# A nanobody against a DUF2087 domain-containing protein

A histidine in a loop of the target sits where the nanobody's third binding loop, CDR3, meets it with both backbone and side chains. Nearby helices supply most of the remaining site. The target is a DUF2087 domain-containing protein from Streptomycetaceae.

Target: MTTIPRRRARLEQLLTHLAETLFERDRPYTEREVNEALLTVHEDCSALRRHLVDGGLLVRPRDGSSYRRVR

Starting nanobody: EVQLLESGGGEVQPGGSLRLSCAASGFTVSTATTSWYRQAPGKQREWVSVIKSGGSTRYAESVKGRFTISRDNAKNTLYLQMSSLRAEDTAVYYCTSFLKGYGRLEDLLPYWGQGTLVTVKP

Structure prediction before any mutation:
């Protein structure tokens, strides 16, 4: 048994819960809109946003202009 | 100590209305992002609605136009006004909240109430 998989699983569940509560699926958001939503739950909105993108909950197209919740 | 206490559930006929309350203590609801979730028997918990600390609201598609989330800051209480209720709205309804967090993201933790049962009779 390791604590690292439990920590990562808990973070993934937290991020899923945040995505469900803060963002509509398949709606474009500017980075400002994303940051404003994330600031309601944590001061480090950039870290939250990065985790949501890395976890595949938000996507940012390579043109960089908008985010979209995909799951 | 953070607590969320739901009330207002009960039995109602299809097309009826109920108002759920979530009394909060240990934090100020106006500074938090607070949501309703529900869980029907044998189903996964599903998100219903949110009111963010700035006051903006969102709803699941299945409840849009029928449910309204609100809060009363003087009473530190969150509400869910439900109307045009249907059998598929039968569930235990939970209030949940994120308090604005600082420090490590892994320490961010949502708080949950115990739930209140809503039964829409066939």
């Amino acid at each position: 048994m390791t604590t690292i998989p439990r920590r990562r699983a808990r973070l993934e569940q937290l991020l899923t819960h945040l995505a469900e509560t803060l963002f509509e699926r398949d709606r474009p958001y500017t980075e400002r809109e994303v940051n404003e939503a994330l600031l309601t739950v944590h001061e480090d909105c950039s870290a939250l946003r990065r985790h949501l993108v890395d976890g595949g909950l938000l996507v940012r197209p390579r043109d960089g202009s908008s985010y979209r919740r995909v799951r | 100590e953070v607590q969320l206490l739901e009330s207002g559930g009960g039995e109602v006929q299809p097309g009826g209305s109920l108002r759920l309350s979530c009394a909060a203590s240990g934090f100020t609801v106006s500074t938090a992002t607070t949501s309703w979730y529900r869980q029907a028997p044998g189903k996964q918990r599903e998100w219903v609605s949110v009111i963010k600390s700035g006051g903006s609201t969102r709803y699941a598609e299945s409840v849009k136009g029928r449910f309204t989330i609100s809060r009363d800051n003087a009473k530190n209480t969150l509400y869910l006004q439900m109307s045009s209720l249907r059998a598929e709205d039968t569930a235990v309804y939970y209030c949940t909240s994120f308090l604005k967090g600082y420090g490590r993201l892994e320490d961010l933790l949502p708080y949950w109430g115990q739930g209140t049962l809503v039964t829409v009779k066939p």

Every structure here is predicted, and each effect comes from a computed assessment of the interface, not a measurement. Each round compares one mutation with the parent, the best design so far. Numbering is sequential along each chain, and residues belong to the binder unless marked as the target's.

## CDR3 and CDR2 along the target's loops and helices

Round 1 puts aspartate in place of Gly101 in CDR3, and predicted affinity is about the same. Both residues form backbone-to-backbone hydrogen bonds with target Val41 and Glu43. Aspartate also touches and hydrogen-bonds to target His42, the loop histidine, while Lys100 loses its contact there. The parent stays.

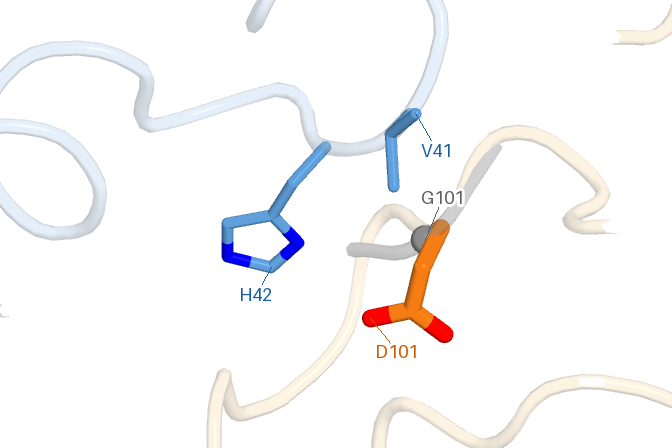
Aspartate (new, orange) in place of Gly101 (old, gray), with target Val41 and His42 (blue). Only one of the repeated predictions is pictured each time, with dashes for its possible hydrogen bonds; only those that persist from model to model count as bonds in the text.

Round 2, glutamine in place of Val50 in CDR2, is predicted to diminish binding. Valine rests against target Thr21, whereas glutamine only grazes target Thr21 and Leu22, and Lys52 loses its packing against that leucine. A long polar side chain seems a poor substitute for a compact nonpolar one. Valine remains.

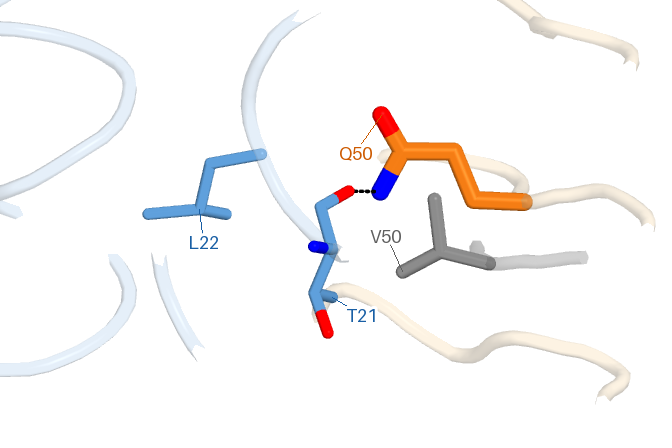
Glutamine in place of Val50, with target Thr21 and Leu22.

With isoleucine in place of Leu105 in CDR3, round 3 gives a better predicted binder. Both isomers lie against target His42, Ala47, Leu48 and His51. Branching nearer the backbone may fit this patch better, though the shared contacts do not explain the gain. This variant becomes the parent.

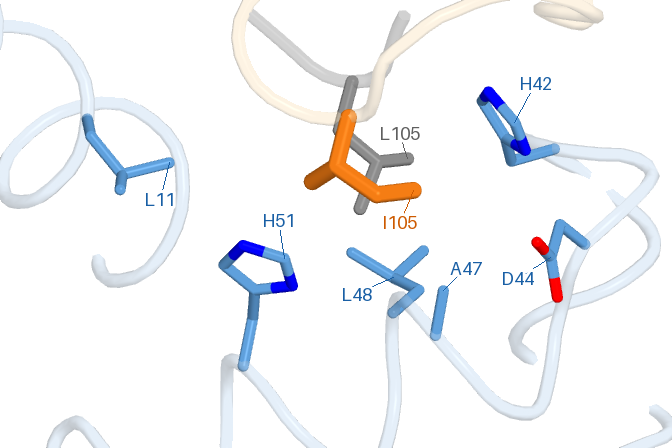
Isoleucine in place of Leu105, with target His42, Ala47, Leu48 and His51.

Round 4 tries lysine in place of Arg58 in CDR2, and predicted affinity is far lower. Arginine hydrogen-bonds to the backbone of target Glu20, Thr21 and Phe23, while lysine merely leans on target Glu24. The charge is unchanged, so the loss probably reflects the broad guanidinium group's ability to reach several backbone oxygens at once. Arginine stays.

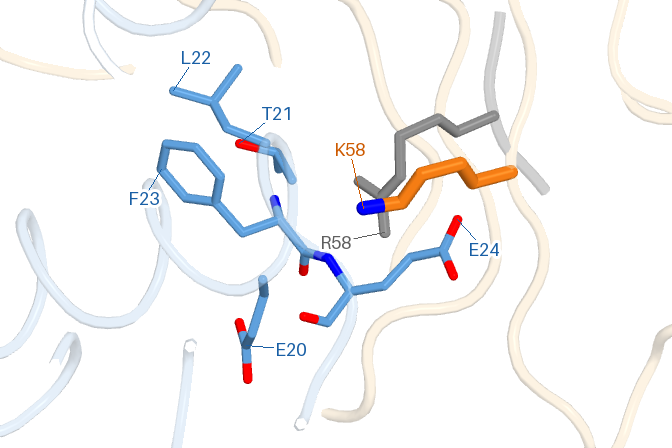
Lysine in place of Arg58, beside target Glu20 through Glu24.

Threonine in place of Ser53, also in CDR2, leaves predicted binding about level in round 5. Serine only brushes target Thr40, and threonine finds no lasting partner. Thr33 loses its contacts with target Thr40 and Val41, and Trp47 with target Thr21, as others form elsewhere. The mutation is not kept.

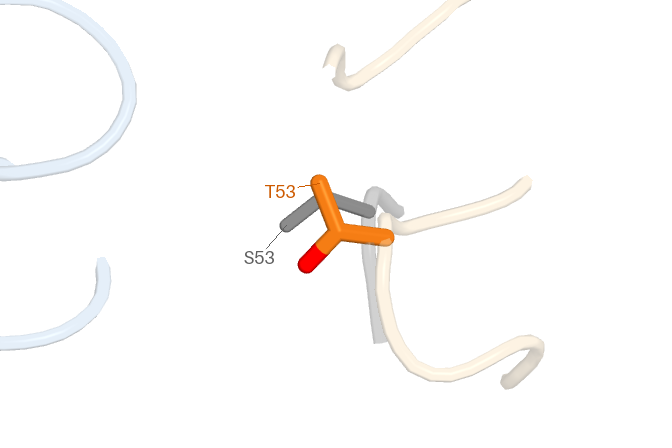
Threonine in place of Ser53, with the old binder laid onto the new pose and no target residue near enough to draw.

## Around target Val41 and Thr21

Round 6 places isoleucine in place of Phe98 in CDR3 and is predicted to boost binding. Isoleucine keeps the ring's contacts with target His17, Leu18 and Val41 but gives up target Leu14, which Pro110 now covers. Framework Tyr37 regains a hydrogen bond to target His17 that was lost in round 3. The smaller side chain may let its neighbors settle closer. The parent now carries Ile98 and Ile105.

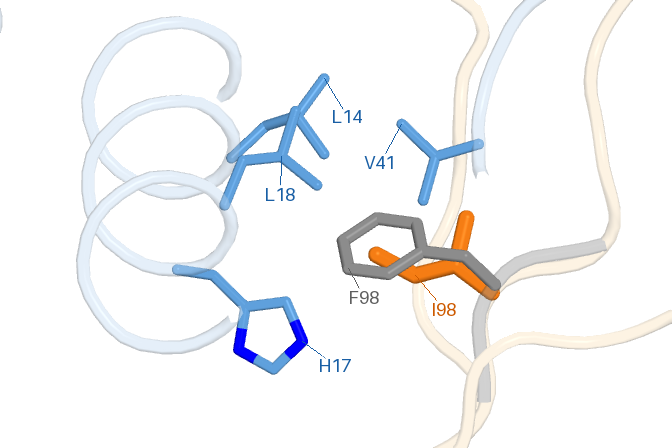
Isoleucine in place of Phe98, with target Leu14, His17, Leu18 and Val41.

Predicted affinity holds steady in round 7, with valine in place of Thr33 in CDR1. Similar in shape, valine keeps the contact with target Val41 and adds target Thr40, suggesting that the hydroxyl is dispensable. Elsewhere, Arg58 loses a salt bridge that it makes with target Glu24 in the parent. Threonine is retained.

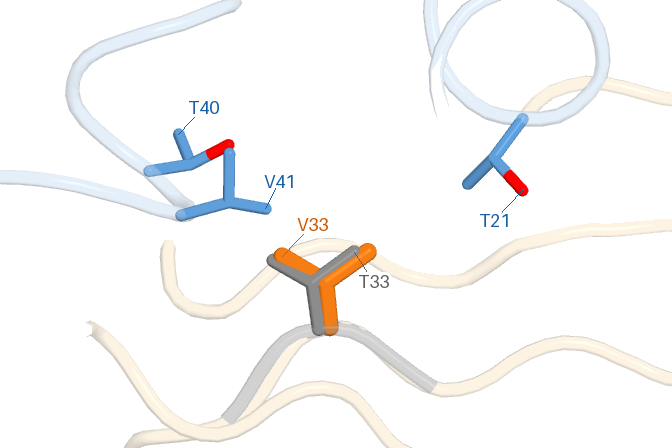
Valine in place of Thr33, with target Thr21, Thr40 and Val41.

Round 8, arginine in place of Lys52 in CDR2, yields a comparable predicted binder. Both long, positive side chains lie along target Leu22 and Thr40. Arginine also reaches target Ala37, to no evident benefit, and the parent stands.

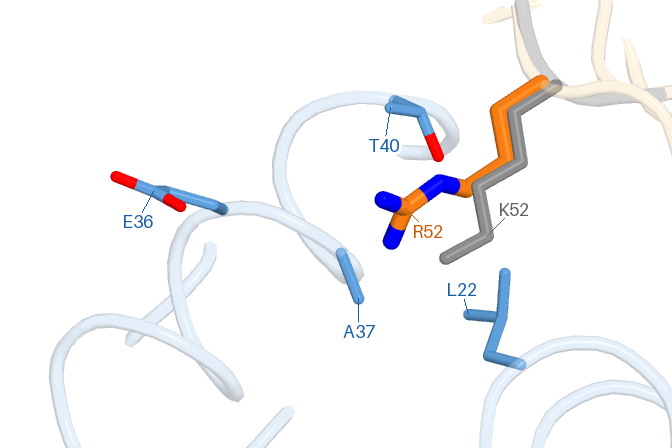
Arginine in place of Lys52, with target Leu22, Glu36, Ala37 and Thr40.

In round 9, glycine in place of Ser35 in CDR1 makes little difference to predicted binding. Serine scarcely reaches target Thr21 and glycine has no stable contact, so there is probably little to lose. Serine stays.

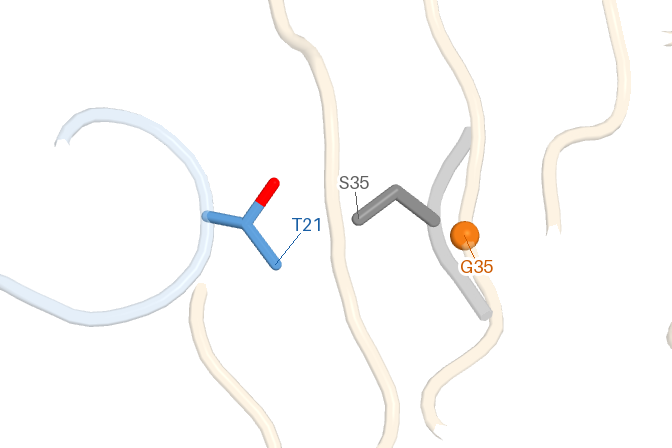
Glycine in place of Ser35, with target Thr21.

Round 10 introduces tyrosine in place of Lys100 in CDR3, with predicted affinity essentially unchanged. Lysine hydrogen-bonds to the backbone of target Leu39 and runs along target Val41, His42 and Glu43. Tyrosine keeps that packing, adds target Thr40 and bonds to the backbone of target Glu43 instead. The trade appears even and is not carried forward.

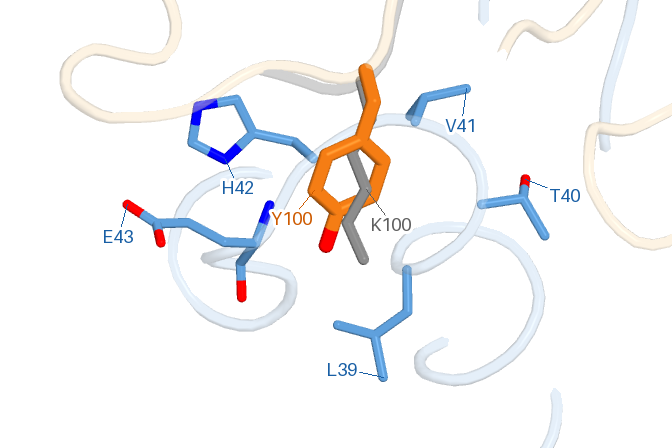
Tyrosine in place of Lys100, beside target Leu39 through Glu43.

Arginine in place of Lys100, in round 11, is also predicted to bind much like the parent. It preserves lysine's hydrogen bond and packing and adds target Thr40. With tyrosine equally acceptable, reach along this stretch seems more relevant than charge. Lysine remains.

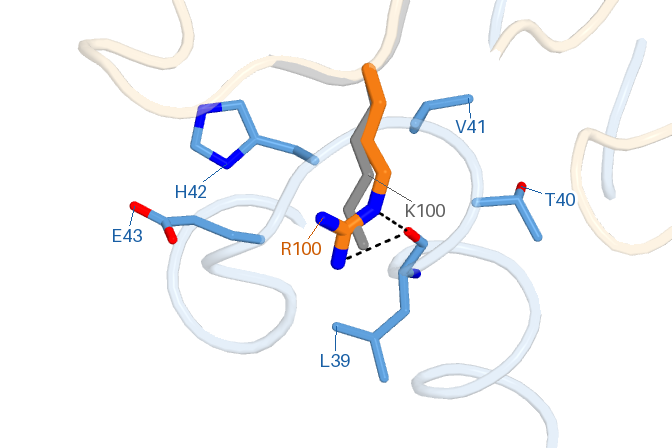
Arginine in place of Lys100, beside target Leu39 through Glu43.

Round 12 tests valine in place of Ile98, and predicted binding is about equal. One carbon shorter, valine still meets target Leu18 and Val41 but no longer target His17. The hydrophobic pair apparently suits either compact, branched residue. The parent keeps isoleucine.

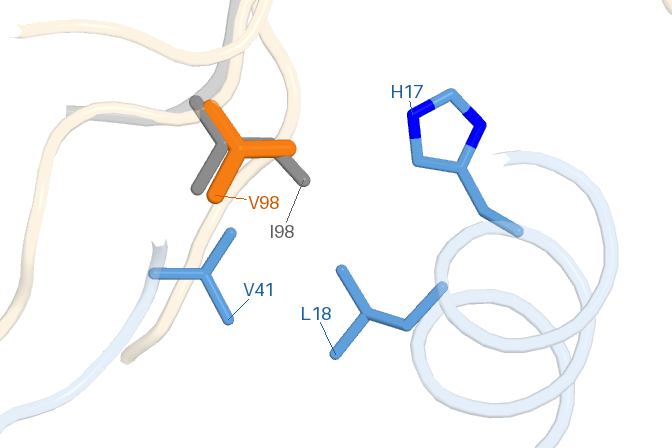
Valine in place of Ile98, with target His17, Leu18 and Val41.

Serine in place of Thr33 makes the round 13 variant a poorer predicted binder. Lacking threonine's methyl group, it loses target Val41 and only skims target Thr40. Since valine is tolerated here, nonpolar bulk probably matters more than the hydroxyl. The mutation is dropped.

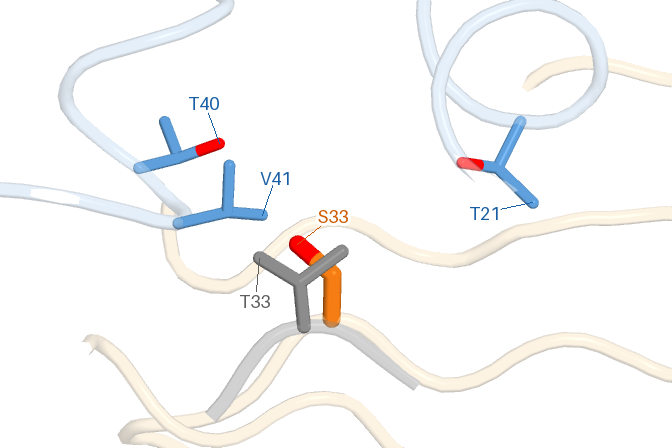
Serine in place of Thr33, with target Thr21, Thr40 and Val41.

## The CDR3 backbone and the CDR2 face

Round 14 has valine in place of Gly101, which is predicted to diminish binding sharply. The backbone hydrogen bond to target Val41 survives, but the one to target Glu43 disappears. Aspartate keeps both, so a side chain as such is acceptable. Valine's branching next to the backbone may distort the loop. Glycine stays.

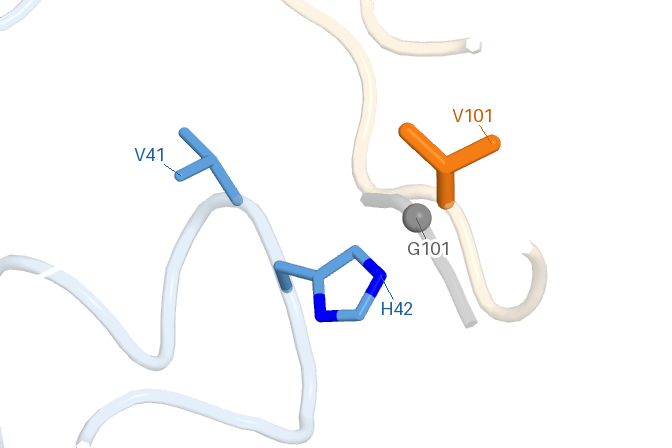
Valine in place of Gly101, with target Val41 and His42.

In round 15, tyrosine in place of Val50 gives a far poorer predicted binder. Tyrosine still touches target Thr21, but framework Trp47 loses that contact, Arg58 loses its bond to the backbone of target Glu20, and Thr33 parts from target Val41. The large ring plausibly wedges the surfaces apart. The parent is unchanged.

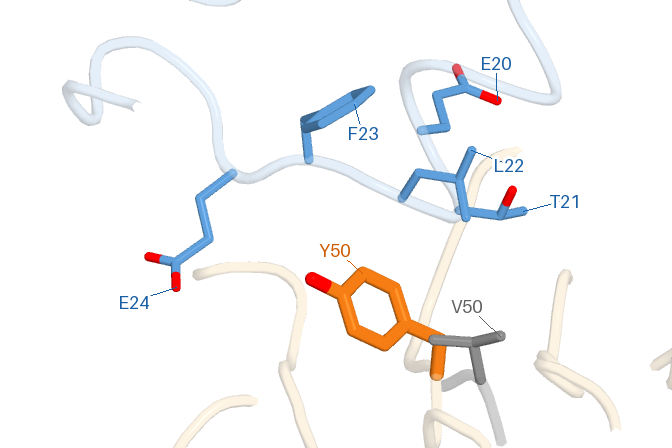
Tyrosine in place of Val50, beside target Glu20 through Glu24.

Round 16 sets tyrosine in place of Arg58, and predicted affinity is lower. Tyrosine hydrogen-bonds to the target backbone from Glu20 to Phe23 and keeps arginine's packing, which may be why it costs less than lysine. The salt bridge to target Glu24 goes, as does some packing by Thr33 and Trp47. Similar losses carry no net penalty in rounds 5 and 7, so the contacts explain this result only partly. Arginine is retained.

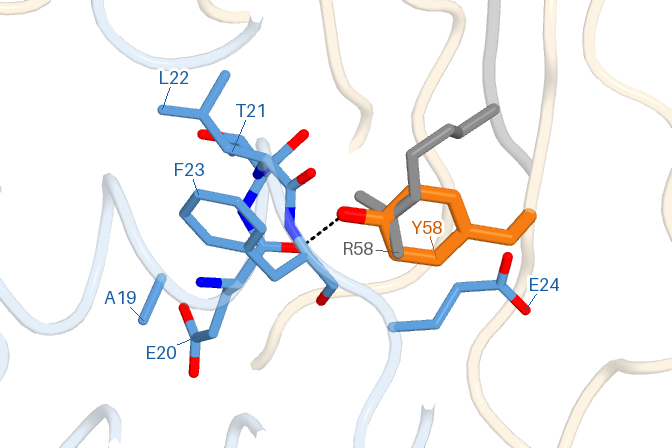
Tyrosine in place of Arg58, beside target Ala19 through Glu24.

## The whole interface

The best design carries isoleucine in place of both Phe98 and Leu105. Its predicted affinity is far higher than that of the starting nanobody, and its interface is modelled with moderate confidence.

Best design: EVQLLESGGGEVQPGGSLRLSCAASGFTVSTATTSWYRQAPGKQREWVSVIKSGGSTRYAESVKGRFTISRDNAKNTLYLQMSSLRAEDTAVYYCTSILKGYGRIEDLLPYWGQGTLVTVKP

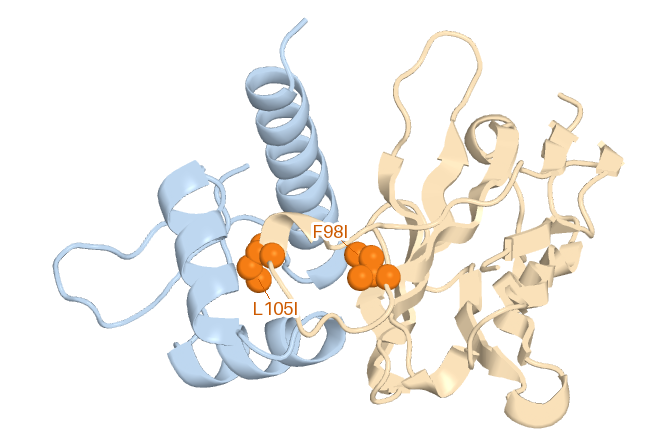
The final complex, with the target pale blue, the binder pale orange and the changed side chains, Ile98 and Ile105, as orange spheres.

The predictions favor compact, branched hydrophobic side chains in CDR3: isoleucine or valine at 98 against target Leu18 and Val41, and isoleucine at 105 against target His42, Ala47, Leu48 and His51. They also favor hydrogen bonds to the target's backbone, from arginine at 58 and from the main chain of glycine or aspartate at 101. Valine suits position 50 opposite target Thr21, and threonine or valine suits 33. Framework Tyr37, Trp47 and Trp112 contact the target's helix from His17 to Thr21 but are untested, while positions 35, 52, 53 and 100 tolerate the substitutions tried.

The choices to avoid, on these predictions, are valine at 101, tyrosine at 50 and lysine at 58 above all, followed by glutamine at 50, tyrosine at 58 and serine at 33.